Minibinder variants against Thaicobrin-like

The target was Thaicobrin-like, from Episquamata.

Target sequence, possibly a single domain of the protein: MMKQFRDSLLPGSQLQKANVTLDPMTANPCLFLSEDRKSVRYEFRWQDLHDNPERFNNQLYVLGCEGFRAGRHYWEVTVGSEGNWAVGVARKSVRRKGFVEWITKEGIWALGRWRSKYRASNLSVETCLSLSEKLRRIQVSLNYEGGQVSFHDADTGSHLYTFSGASFSGETLLPFFHVAGRGPITISP

Starting minibinder sequence: MLSEEKLEELEEILQEKDVDYFEINDVDELIHNAVYKNDNGEFEKADNEIETDLTLEDLEKMISILD

All structures and binding outcomes described here came from computation, and none was measured in an experiment.

Trial 1 made the mutation I31S in the binder's second helix, where Ile31 rested against target Phe44. Predicted affinity was much lower, and the starting design remained the baseline. The variant could not be placed reliably on the target. Serine is small and polar, so it probably gave up the hydrophobic cover that isoleucine offered the aromatic ring.

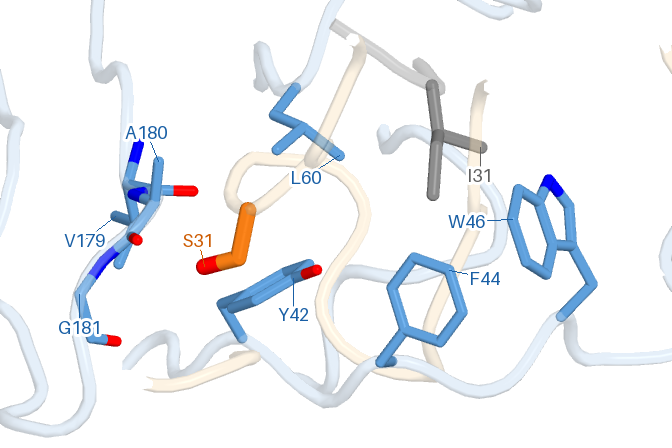
I31S overlaid on the baseline pose near target Tyr42, Phe44 and Trp46, with the old side chain in gray, the new one in orange and target residues in blue. Only one of the repeated predictions is pictured each time, with dashes for its possible hydrogen bonds; the description keeps to bonds found in a majority of the models.

Trial 2 tested F43D in the binder's second strand, replacing a ring that lay against target Trp46. The calculation disfavored the mutation, and it was dropped. No dependable binding geometry emerged, but a short, charged aspartate would likely be a poor partner for the broad, mostly nonpolar surface of tryptophan.

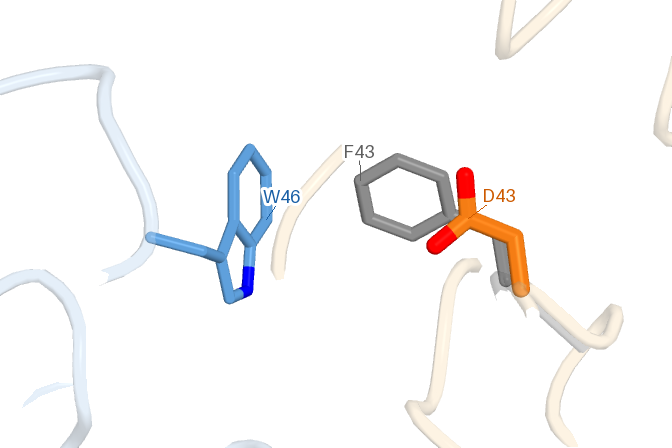
F43D overlaid on the baseline pose beside target Trp46.

In trial 3, E23I changed a binder loop glutamate that hydrogen-bonded to target Ser116. Predicted affinity fell, so Glu23 stayed. The modelled complex was uncertain, though the inability of an isoleucine side chain to form that hydrogen bond offered a plausible reason.

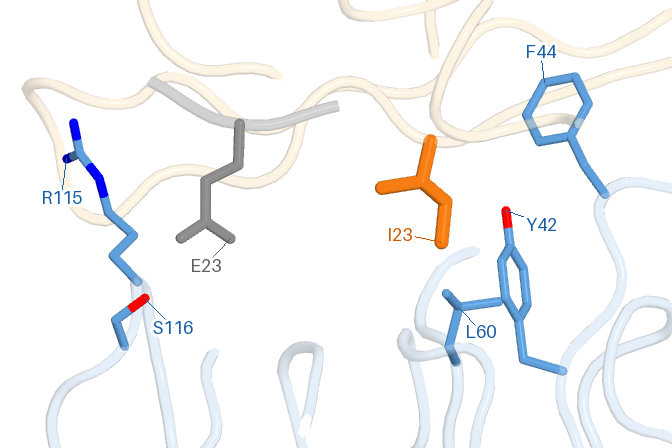
E23I overlaid on the baseline pose, with target residues including Arg115 and Ser116.

Trial 4 introduced N33L in the second helix, where binder Asn33 sat against target Phe99. This was strongly disfavored by the calculation and was not kept. The variant had no well-defined position on the target. Leucine might seem a natural neighbor for phenylalanine, but it is close to asparagine in size, which suggested that the polar amide or its flat shape mattered here.

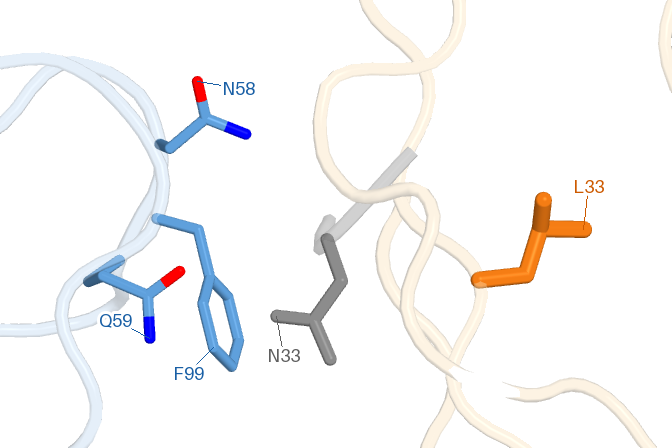
N33L overlaid on the baseline pose near target Asn58, Gln59 and Phe99.

Trial 5 made K37Y in the binder's first strand, at a lysine that leaned on target Trp46. The variant had lower predicted affinity and was set aside. Its contacts could not be assigned with confidence. Lysine can lay its flexible chain along an indole ring and bring a positive charge near the ring face, an arrangement that a rigid tyrosine may have been unable to replace.

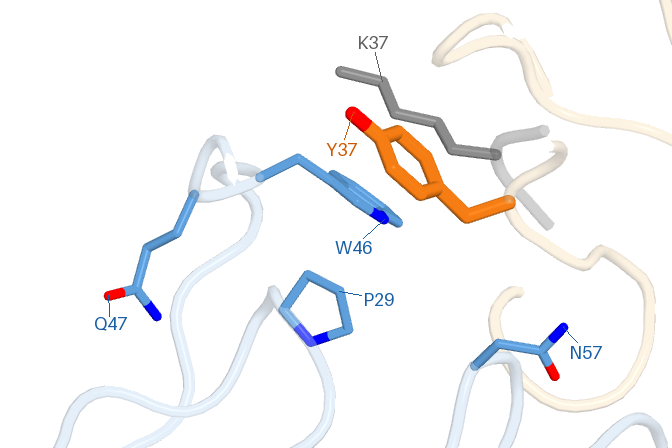
K37Y with target Pro29, Trp46, Gln47 and Asn57.

In trial 6, L66F altered a leucine in the binder's third helix that touched target Phe44. Predicted affinity was about the same, and the baseline kept Leu66. The new phenylalanine also met Phe44, so either hydrophobic side chain appeared adequate, with no evident benefit from the extra bulk.

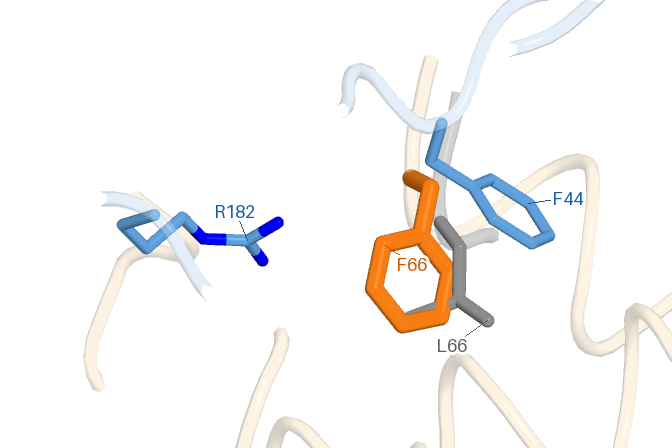
L66F with target Phe44 and Arg182.

Trial 7 returned to binder Ile31, the helical residue against target Phe44, with I31M. The calculation disfavored it, and isoleucine was retained. There was no trustworthy model of the new contacts. Since methionine is also nonpolar, hydrophobicity alone seemed insufficient, and the compact, branched shape of isoleucine probably counted too. That reading also fitted the larger loss with serine, which had neither property.

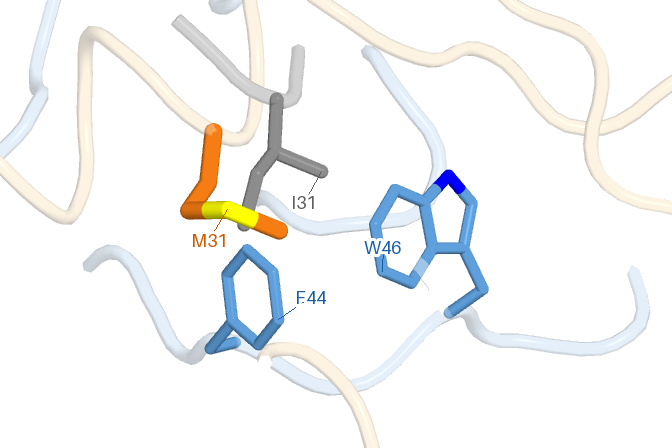
I31M with target Phe44 and Trp46.

Trial 8 tested H32M in the second helix. Binder His32 nestled among target Cys30, Tyr42, Phe44, Trp46 and Leu60, hydrogen-bonded to Tyr42 and made a backbone hydrogen bond to Asn58. Predicted affinity was essentially unchanged, and the mutation was not adopted. Methionine still touched Cys30, Phe44, Trp46 and Leu60 but lacked the hydrogen bonds, while binder Asp28 gained a salt bridge to target Arg182. Filling this pocket may have mattered more than the polar bonds, or the new salt bridge may have offset their loss.

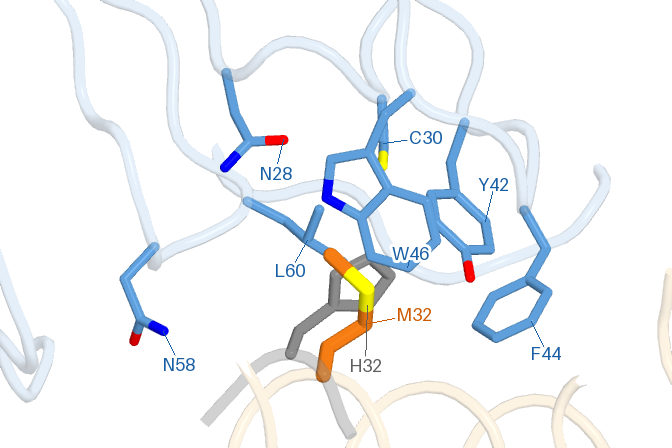
H32M among target Cys30, Tyr42, Phe44, Trp46, Asn58 and Leu60.

In trial 9, F22Q replaced a binder loop phenylalanine that lay against target Arg115. Predicted affinity was higher, and this variant became the baseline. Gln22 kept the contact with Arg115, and nearby binder Asp20 gained both a salt bridge and a backbone hydrogen bond to that arginine. Binder Glu29 also formed a hydrogen bond to target Trp114. A flexible, polar glutamine probably let the loop settle around the charged arginine more easily than the ring had.

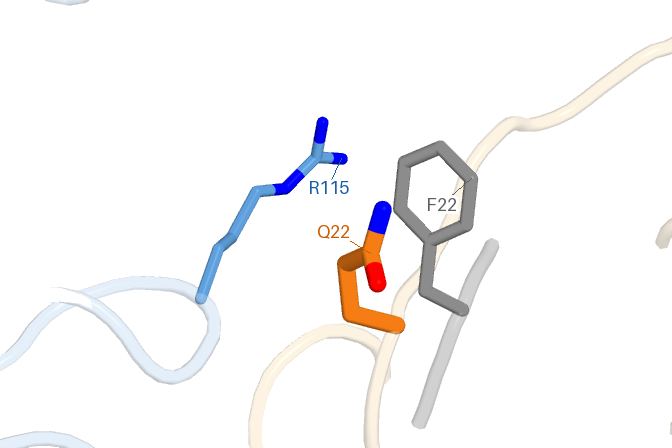
F22Q beside target Arg115.

Trial 10 applied I31M to the baseline now carrying F22Q, again changing the isoleucine next to target Phe44. This time predicted affinity was much lower, and Ile31 stayed. The binding geometry was once more unresolved. The added loop contacts apparently did not relieve the need for a closely fitting side chain at position 31.

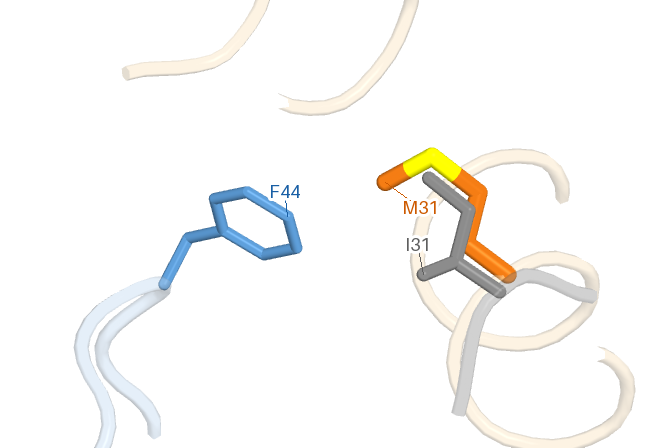
I31M beside target Phe44.

Trial 11 made M1Y at the binder's N-terminus, where methionine only grazed target Arg182. The calculation showed no clear preference, so the baseline stood. Tyrosine found no lasting contact with the target, as might be expected at the fringe of the interface. The hydrogen bond from binder Glu29 to target Trp114 disappeared, suggesting that it contributed little.

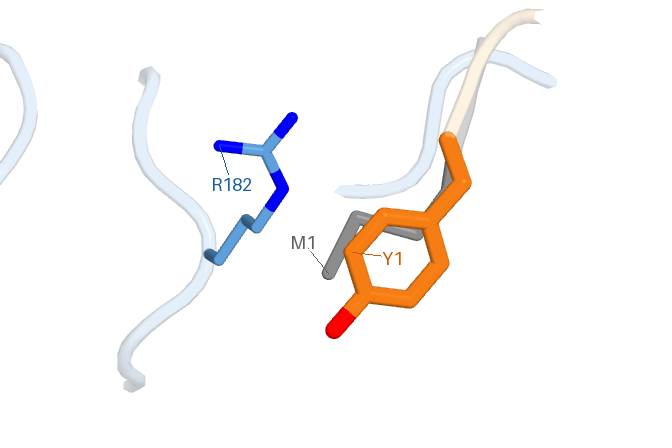
M1Y with target Arg182.

Trial 12 tested D67Q at the binder's C-terminus, where aspartate made only glancing contact with target Phe44. The calculation favored the mutation, which joined F22Q in the baseline. Gln67 settled against Phe44 and binder Ile63 reached target Trp46, although the bond from binder Glu29 to target Trp114 was lost. A longer, neutral side chain was likely easier to accommodate beside these aromatic rings than a carboxylate.

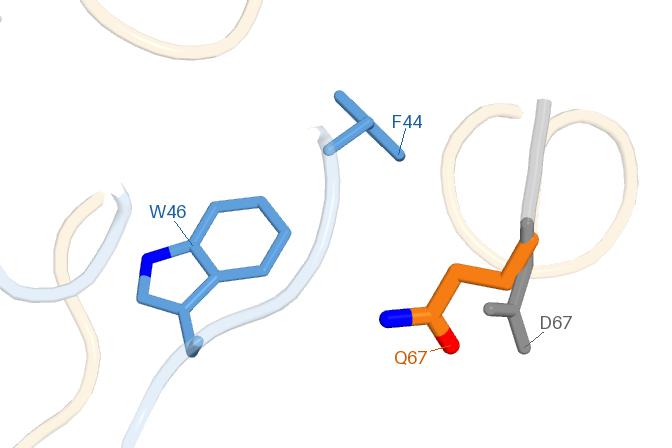
D67Q with target Phe44 and Trp46.

In trial 13, F43I exchanged the binder's strand phenylalanine, still against target Trp46, for a branched aliphatic residue. Predicted affinity dropped, and Phe43 was kept. Isoleucine maintained contact with Trp46, but binder Asp26 lost its salt bridge to target Arg115, and binder Tyr36 no longer rested on target Asn58. Together with F43D, this suggested that the size and flat face of the ring helped seat the binder, with effects beyond its immediate neighbor.

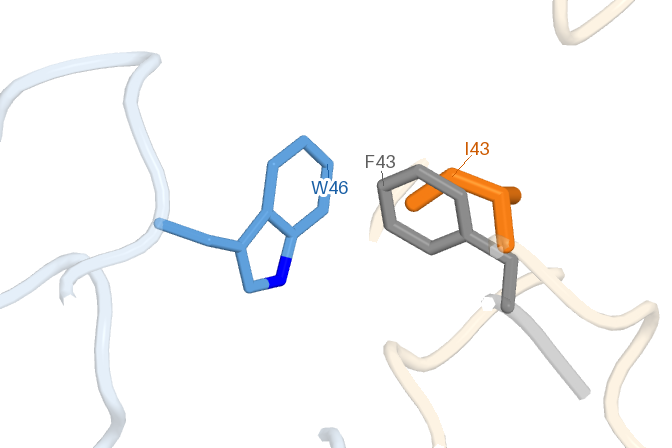
F43I beside target Trp46.

Trial 14 introduced A46H in a binder loop, where alanine lightly brushed target Asn58, Gly98 and Phe99. There was little change in predicted affinity, and the mutation was not carried forward. Histidine lay against Gly98, while binder Gln22 lost its contact with target Arg115. The changes may have cancelled, or neither may have mattered much.

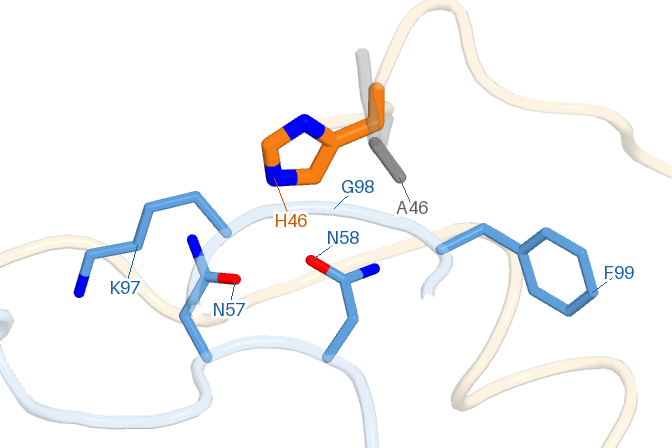
A46H near target Asn58, Gly98 and Phe99.

Trial 15 made E29R in the second helix. In the baseline, binder Glu29 hydrogen-bonded to target Asn84 and sat against both Asn84 and Ala180. The calculation strongly disfavored this charge reversal, leaving the baseline as it was. Arg29 lacked the glutamate's contacts and came close to target Arg115. Repulsion between the positive charges, added to the missing hydrogen bond, was the likely cause.

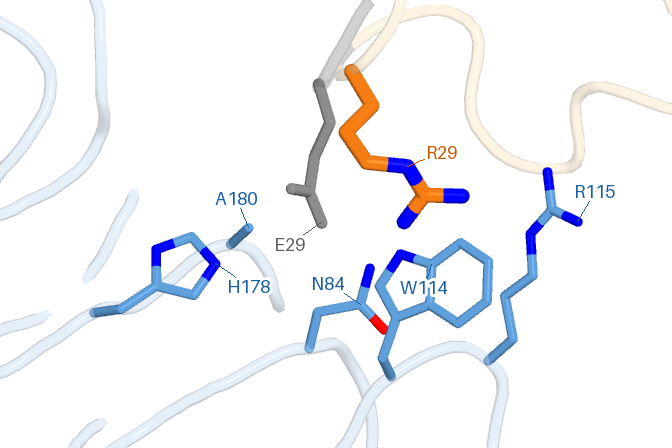
E29R with target Asn84, Trp114, Arg115, His178 and Ala180.

In trial 16, D28E lengthened an acidic side chain in the second helix, where binder Asp28 hydrogen-bonded to target Tyr42 and touched Tyr42 and Phe44. Predicted affinity rose, and the mutation entered the baseline. Glu28 preserved those contacts and added a salt bridge to target Arg182, while binder Asp39 gained a hydrogen bond to target His50. The extra methylene probably helped the carboxylate reach the arginine without leaving the tyrosine.

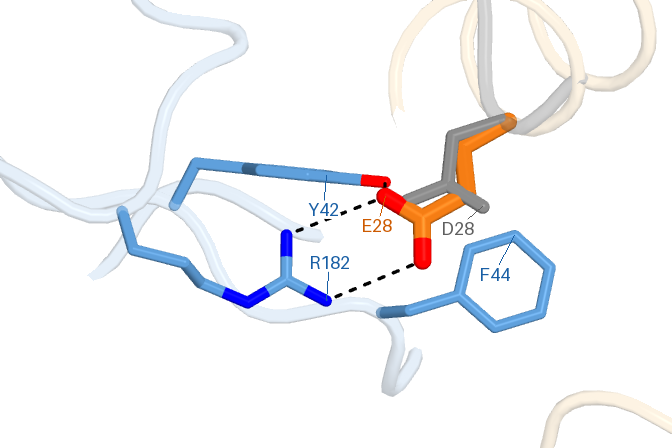
D28E with target Tyr42, Phe44 and Arg182.

The best design of the series combined F22Q, D28E and D67Q. Its predicted affinity was much higher than that of the starting design, and its interface was modelled with confidence.

Final minibinder sequence: MLSEEKLEELEEILQEKDVDYQEINDVEELIHNAVYKNDNGEFEKADNEIETDLTLEDLEKMISILQ

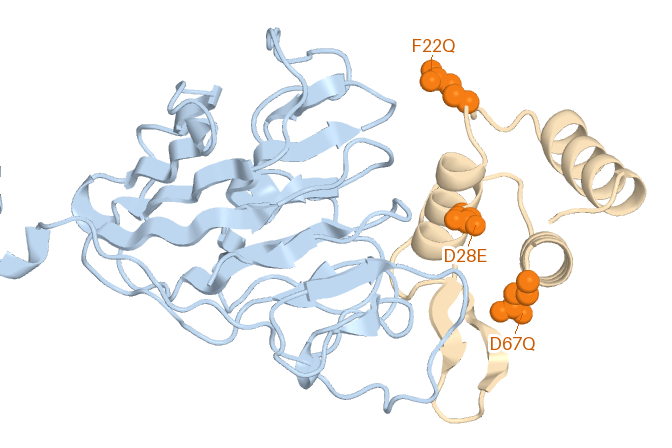
The whole final complex, with the target in pale blue, the binder in pale orange and the side chains changed by F22Q, D28E and D67Q as orange spheres.

Overall, the predictions favored a binder that covered target Phe44 and Trp46 with well-fitted side chains. On the binder, this meant a branched isoleucine at 31, an aromatic ring at 43 and lysine rather than tyrosine at 37, supported by Ile63 and a neutral glutamine at 67. Position 32 accepted histidine or methionine, and position 66 accepted leucine or phenylalanine. Larger residues at the peripheral binder positions 1 and 46 brought no clear gain.

Around that aromatic patch, the predictions favored polar and acidic partners. Binder Asp20, Gln22 and Asp26 gathered around target Arg115, and binder Glu28 spanned target Tyr42 and Arg182. In the final model, binder Glu29 hydrogen-bonded to target Asn84 and His178, and binder Asn33 hydrogen-bonded to target Gln59 while touching Phe99. By these calculations, the binder changes to avoid were a positive charge at 29, serine or methionine at 31, loss of the ring at 43, and aliphatic replacements for the polar residues at 23 and 33.